Q: What are the two sequences?

A: The target is an integrase core domain protein from Leptospira: MNQDFKVLGLDKIWLSDITYIPVAGRWSYLFAIKDLFNREIIGWELGPTLETHHLLNAFEKALIRRRHPKGIIFHSDRGVQYASKDFRKLLNTNEFIQSMSRKGNCYDNAPMESFFKTLKVEEVYRRKFNTIKEAKYFLFDYIERYYNKRRRHSALGYLNPVEFRERITA

The starting design is a 66-residue minibinder: MNWDDLTPQEKRKAENARIDARILKAHGDFTPEMVQQGVDERAAQMPDREKMKEVFRQVADEVAAE

The two are predicted to dock like this:
Amino acid sequence: MNQDFKVLGLDKIWLSDITYIPVAGRWSYLFAIKDLFNREIIGWELGPTLETHHLLNAFEKALIRRRHPKGIIFHSDRGVQYASKDFRKLLNTNEFIQSMSRKGNCYDNAPMESFFKTLKVEEVYRRKFNTIKEAKYFLFDYIERYYNKRRRHSALGYLNPVEFRERITA
Amino acid sequence: MNWDDLTPQEKRKAENARIDARILKAHGDFTPEMVQQGVDERAAQMPDREKMKEVFRQVADEVAAE
Repeated sequence: MNQDFKVLGLDKIWLSDITYIPVAGRWSYLFAIKDLFNREIIGWELGPTLETHHLLNAFEKALIRRRHPKGIIFHSDRGVQYASKDFRKLLNTNEFIQSMSRKGNCYDNAPMESFFKTLKVEEVYRRKFNTIKEAKYFLFDYIERYYNKRRRHSALGYLNPVEFRERITA
Repeated sequence: MNWDDLTPQEKRKAENARIDARILKAHGDFTPEMVQQGVDERAAQMPDREKMKEVFRQVADEVAAE
């Protein structure tokens, strides 16, 4: 990859991707949004389908969490959900700038894929989910209580994402 | 498929697919139906759909042989 994101603060670049979670012998889909600066997961939804409304819901949660910021670069891979009219309209209405990976070229979505790998190794591999409700419960605990608020990252000086954010916004 | 022909993004998606296949195997959910659905849906999310179908299928076959 020939391009790197340089991030100078919170709410400058948000990354998003979708990953696959086995639940009750079927695939379910985790839609996630991450602030590239502090690695915090700021919006997510587990849905039983790849329908675009799950992405819209995850985005709305991120907007509410960060008090509807403007002028953010929203970066994703090329997926039909991110290219949909409904999502592009929502980004435009909120004054976001959409960035999507090109065939053979990729802005660095590696931090989001790293989160998915960590989630799968630390939580999903260790648990077989029998219902979406159960999976949502454990994902909430993992993402909101552990990953954002307890899991330390060397890239953040061994702070967790929330500690890092609170330190720089104090 | 030649790994040298994959972009860094494509390699990462293939690695994630391998982790998912191993999770299915460990949990007893590694069925033809789950595997094929995963291959098709992952590939549909990629810019080069047909190339990545082959890549994800190969990953699944490798995990099956482990």

Q: Where does the binder sit?

A: Its first helix runs from the target's acidic Asp17, Asp77 and Glu113 past Lys120 to Pro22, Val124 and Tyr125. Its second lies against the target's aromatic Tyr20, Trp27 and Tyr29. Every structure and binding outcome here is computed, not measured.

Q: The first step mutates the binder with Arg42Glu and Pro47Asp. What happens?

A: The predicted effect is strongly negative. In the starting design, the parent sequence for now, helix residue Arg42 rests on target Tyr20 and loop residue Pro47 on target Lys103. The variant has no reliable placement. Losing a cation beside an aromatic ring, or loosening the loop, could be responsible.

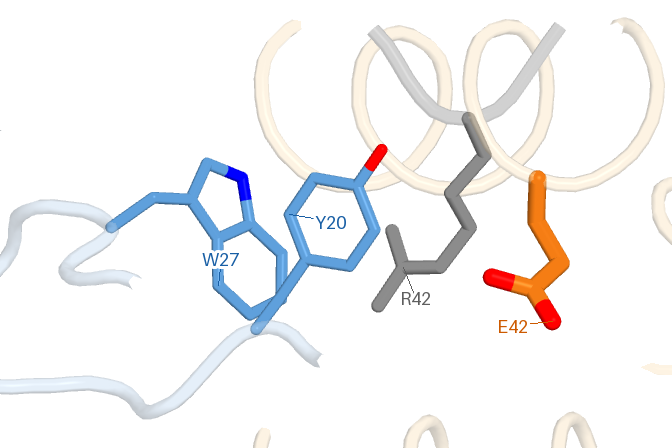
Arg42Glu near target Tyr20 and Trp27, with the old side chain gray, the new one orange and target residues blue. The close-ups each come from a single predicted structure, whose polar contacts are dashed; only those that persist from model to model count as bonds in the text.

Q: What about Asp20Glu with Arg42Lys?

A: The pair scores far below the parent sequence. Asp20, in the first helix, forms a salt bridge with target Lys120, and no dependable complex emerges after the change. Both mutations preserve charge, so side-chain length or shape may matter.

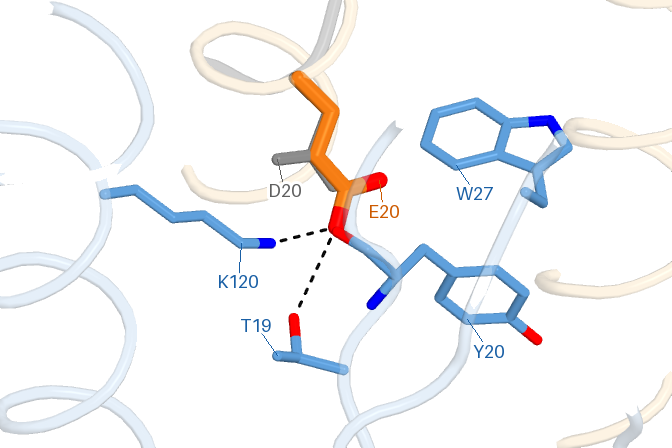
Asp20Glu with target Tyr20, Trp27 and Lys120.

Q: And Arg12Glu with Gln37Lys?

A: They are predicted to be very harmful, leaving the binding mode uncertain. Arg12 pairs with target Glu113, and Gln37 lies on target Trp27. Charge reversal at 12 plausibly turns attraction into repulsion, though Lys37 may contribute.

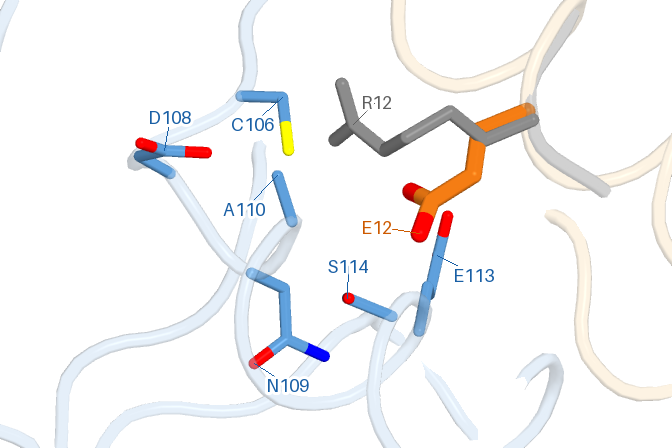
Arg12Glu near target Asp108 and Glu113, overlaid on the parent's pose.

Q: How does Leu24Arg fare?

A: It is expected to hurt badly. Leu24, in the first helix, nestles against target Pro22 and Trp27, whereas the arginine variant finds no convincing position. A charge probably suits those nonpolar rings poorly.

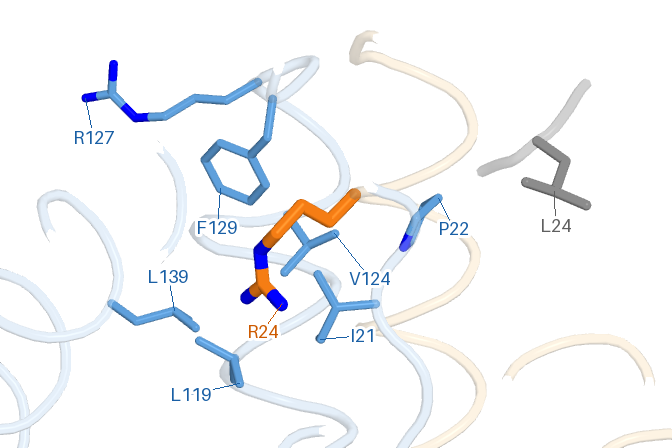
Leu24Arg near target Pro22 and Val124, overlaid on the parent's pose.

Q: And Leu24Ser?

A: This variant is predicted to bind more weakly. The binder docks differently, with Ser24 only grazing target Phe140. Serine is probably too small and polar to hold leucine's place.

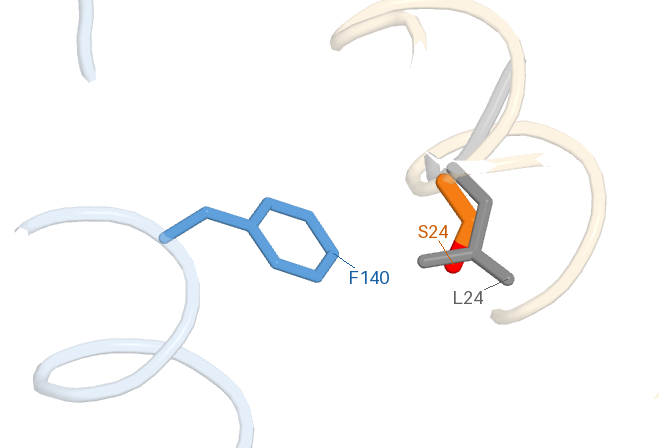
Leu24Ser near target Phe140, with the old binder overlaid on the new pose.

Q: What do Ile23Met and Asp29Pro do together?

A: Their predicted effect is sharply negative. Ile23 sits among target Pro22, Lys120, Val124 and Tyr125, while loop residue Asp29 pairs with target Lys128. Proline removes that charge and restricts the backbone, but without a trustworthy complex neither mutation can be singled out.

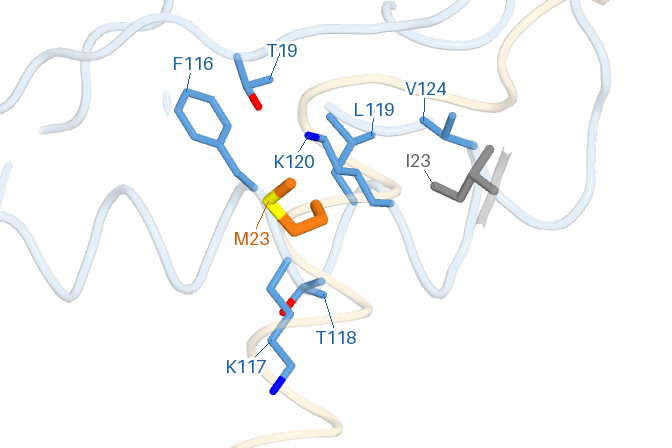
Ile23Met near target Lys120 and Val124, overlaid on the parent's pose.

Q: What of Asn16Glu with Arg49Pro?

A: This step scores below the parent sequence and gives no secure placement. Asn16 only brushes target Glu113 and Lys117, and Arg49 has no lasting target contact. Glu16 might repel Glu113, or proline might disturb the binder's third helix.

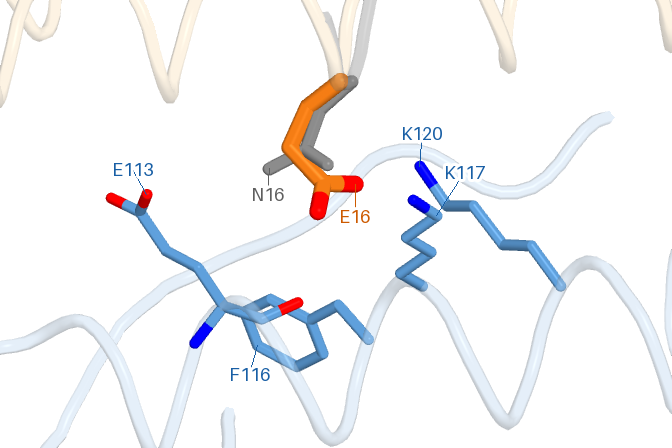
Asn16Glu near target Glu113 and Lys117, overlaid on the parent's pose.

Q: How about Lys13Gln?

A: It is predicted to bind much more weakly, with no well-defined complex. From the first helix, Lys13 forms salt bridges with target Asp17, Asp77 and Glu113. Neutral glutamine cannot offset that clustered negative charge, which likely explains the loss.

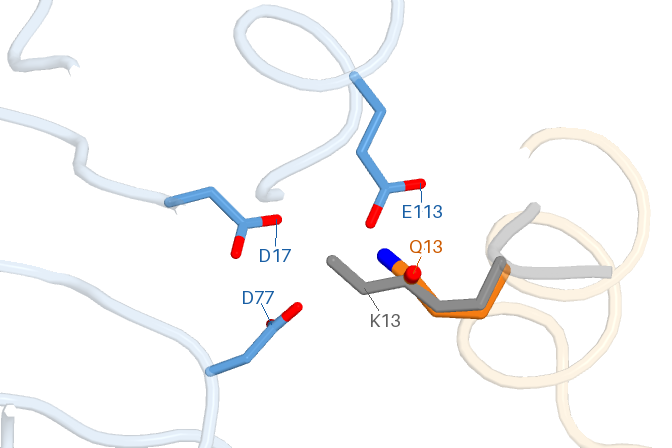
Lys13Gln with target Asp17, Asp77 and Glu113, overlaid on the parent's pose.

Q: And Asp48Ala?

A: The mutation is expected to hurt greatly, and the docking becomes uncertain. Alanine cannot make this loop residue's salt bridge with target Lys103. Aspartate may also stabilize the start of the binder's third helix.

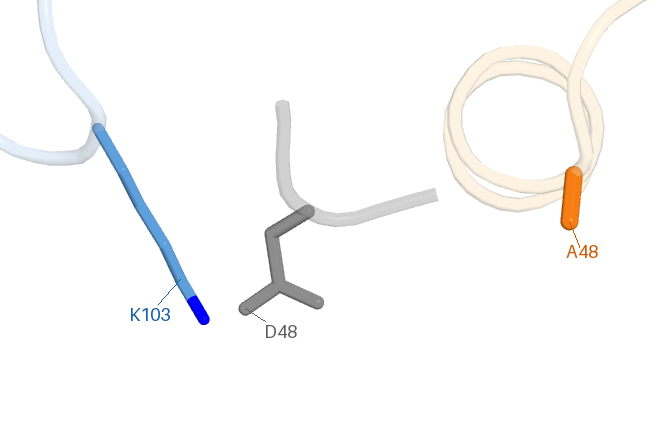
Asp48Ala with target Lys103, overlaid on the parent's pose.

Q: What follows from Met34Ser with Arg42Phe?

A: A score far below the parent sequence, and no reliable arrangement. Met34, in the second helix, covers target Gly25, Arg26 and Trp27. Serine offers much less surface, and phenylalanine removes the charge beside target Tyr20. Either could matter.

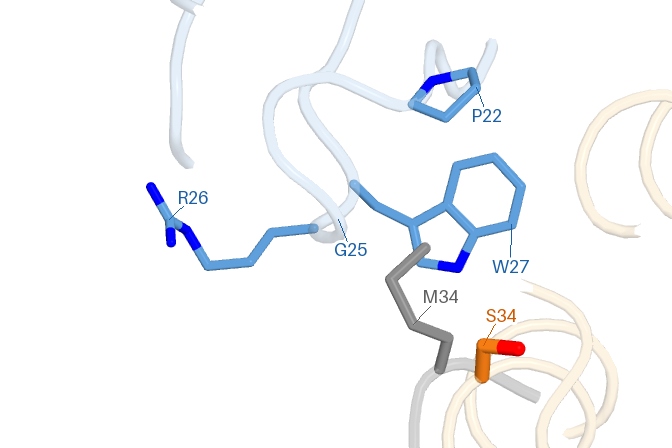
Met34Ser with target Gly25, Arg26 and Trp27.

Q: Suppose Arg12Lys is combined with Leu24Lys?

A: The combination is predicted to be very harmful, with no settled position. Lys12 keeps the charge that pairs with target Glu113, while Lys24 introduces one where leucine meets target Pro22 and Trp27. The earlier steps make 24 the likelier cause.

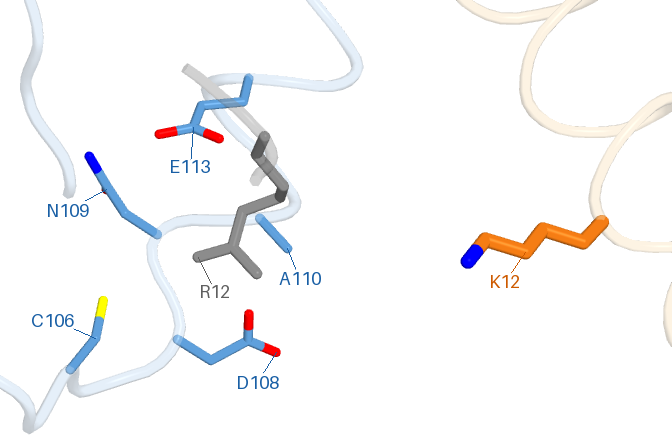
Arg12Lys near target Asp108 and Glu113, overlaid on the parent's pose.

Q: And Gly38Met with Arg42Phe?

A: The predicted effect is negative, and the placement is unreliable. Gly38, in the second helix, just skims target Trp27, so methionine may lack room. Arg42 on target Tyr20 is replaced too, which confounds the result.

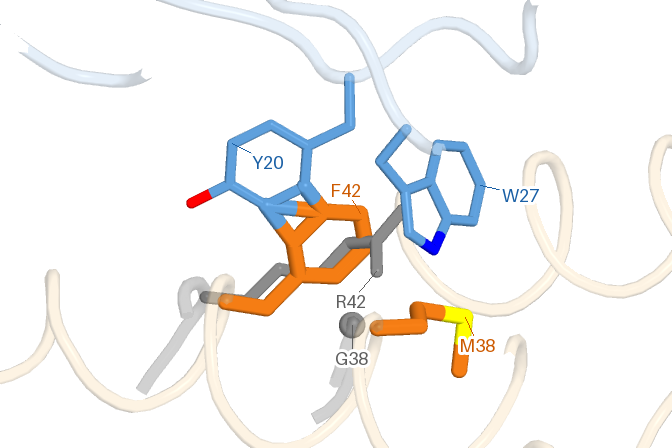
Arg42Phe and Gly38Met with target Tyr20 and Trp27.

Q: What does Gly38Leu do alone?

A: It scores far below the parent sequence, without a credible complex. Glycine's slight contact with target Trp27 may reflect a tight space that bulky side chains overfill.

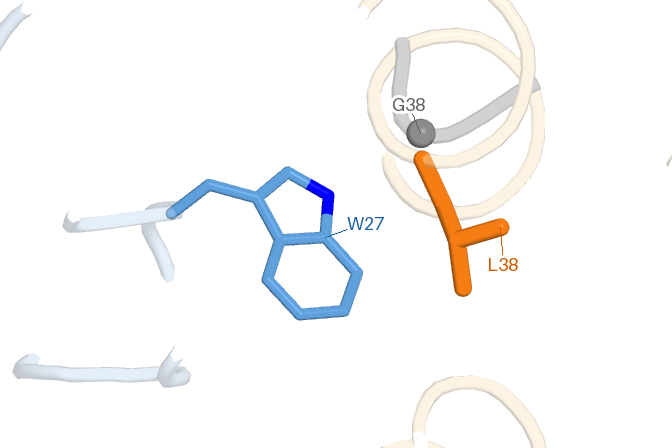
Gly38Leu with target Trp27, overlaid on the parent's pose.

Q: How does His27Arg fare?

A: It is predicted to bind more tightly and becomes the parent sequence. His27, ending the first helix, hydrogen-bonds to target Lys128 and the backbone of target Tyr125. Arginine keeps both, adds a hydrogen bond to the backbone of target Arg127, and lies against Tyr125 and Arg127. Its reach and multiple donors probably suit these backbone carbonyls. Elsewhere, binder Asn16 gains a hydrogen bond to target Glu113, while binder Thr7 and Gln9 leave target Gly104 and Cys106.

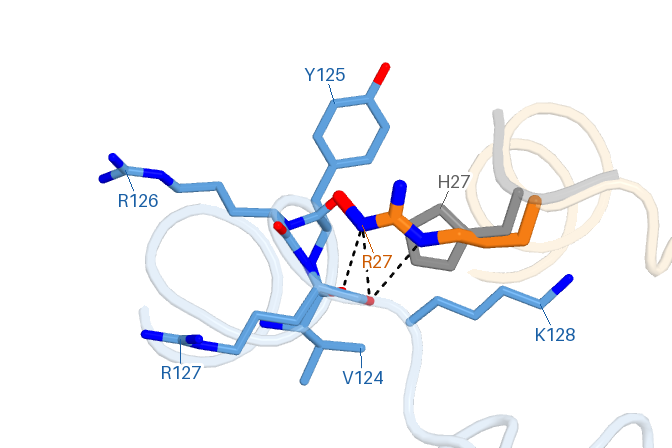
His27Arg with target Tyr125, Arg127 and Lys128.

Q: With Arg27 in place, what about Leu24Phe?

A: The predicted effect is strongly negative, with no dependable docking. Phenylalanine is nonpolar like leucine, so its larger, rigid ring may simply fit poorly against target Pro22 and Trp27.

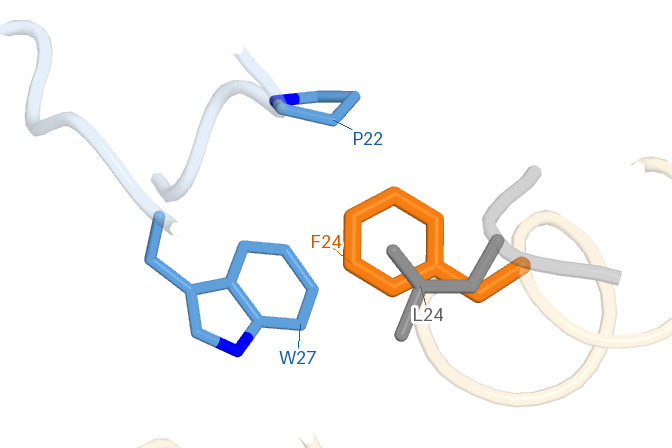
Leu24Phe with target Pro22 and Trp27.

Q: And Met34Ile with Gln45Met?

A: They are expected to hurt. Ile34 keeps target Arg26 and Trp27 but loses Gly25, perhaps through shorter reach. Met45, like glutamine, only grazes the area around target Gln81. Binder Ile23, Ala26 and Arg27 also lose contacts with target Lys120, Tyr125 and Lys128, respectively, suggesting a small shift.

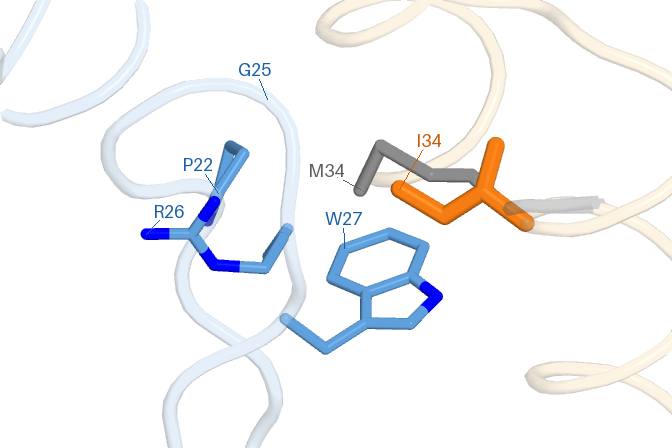
Met34Ile with target Gly25, Arg26 and Trp27.

Q: What does Leu24Asn do?

A: It is predicted to be very harmful, leaving the complex ill-defined. Asparagine is near leucine's size but polar, so the patch at target Pro22 and Trp27 seems to need nonpolar character as well as fit.

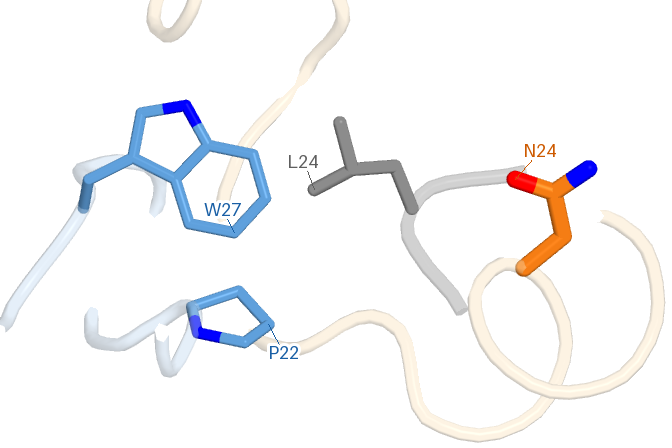
Leu24Asn with target Pro22 and Trp27, overlaid on the parent's pose.

Q: How about Ile23Leu?

A: It is predicted to be harmless, scoring about level with the parent sequence, and is not kept. Leucine retains only target Tyr125 among isoleucine's partners. Binder Asp20 and Leu24 gain contacts with that tyrosine, perhaps compensating, while binder Ala26 loses it and binder Ile19 leaves target Lys120.

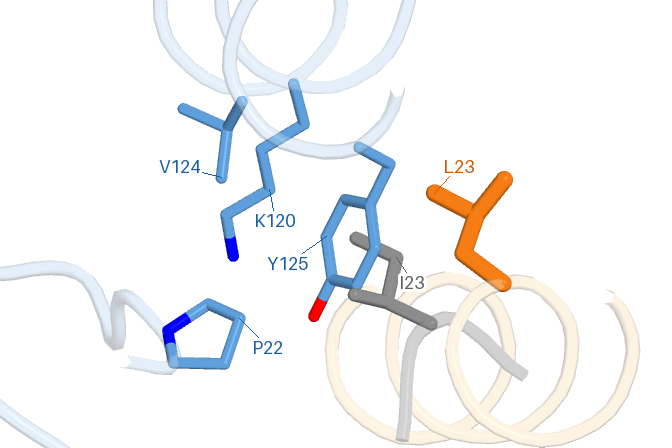
Ile23Leu with target Pro22, Lys120, Val124 and Tyr125.

Q: And Gln9Arg with Asn16Met?

A: The pair is predicted to be helpful and is carried forward. Arg9 keeps glutamine's contact with target Asp77 and adds a salt bridge. Met16 trades the hydrogen bond to target Glu113 for packing against target Phe116, Lys117 and Lys120, whose ring and carbon chains suit a flexible nonpolar residue. Binder Arg12 also gains contact with target Ala110. Neither mutation appears alone, so the credit cannot be divided.

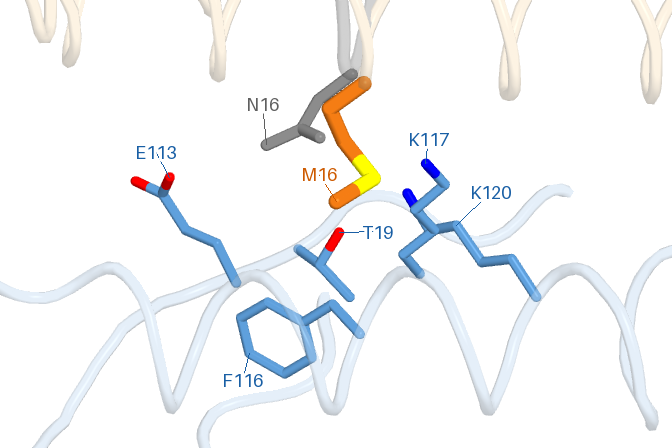
Asn16Met with target Glu113, Phe116, Lys117 and Lys120.

Q: Which design is best overall?

A: The one carrying Gln9Arg, Asn16Met and His27Arg, which scores far above the start and has a confidently predicted interface: MNWDDLTPREKRKAEMARIDARILKARGDFTPEMVQQGVDERAAQMPDREKMKEVFRQVADEVAAE

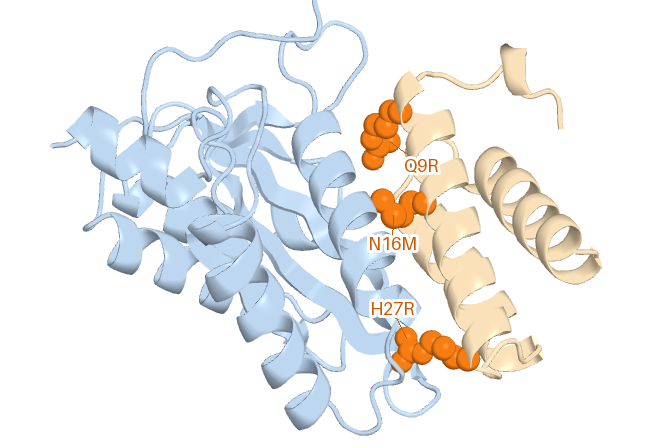
The final complex, with the target pale blue, the binder pale orange and the changed side chains as orange spheres.

Q: What does this target want from a binder?

A: The predictions favor positive charge at binder positions 9, 12 and 13, facing target Asp17, Asp77, Asp108 and Glu113, with Lys13 the best supported. Further along, they favor nonpolar Met16 and Ile19 against target Lys117 and Lys120, with Asp20 pairing with Lys120. Position 23 takes isoleucine or leucine, while 24 prefers leucine to every alternative tried. Arg27 supplies hydrogen bonds to the target backbone, at Pro22 and Arg127 in the final model.

In the second helix, the favored design has Met34 and Gln37 on target Trp27, with Glu41 and Arg42 on target Tyr20, though none of these is tested alone. The predictions argue against neutralizing Lys13, putting polar or bulky residues at 24, and crowding Gly38. They also disfavor alanine in place of Asp48, even though its salt bridge is absent from the final interface.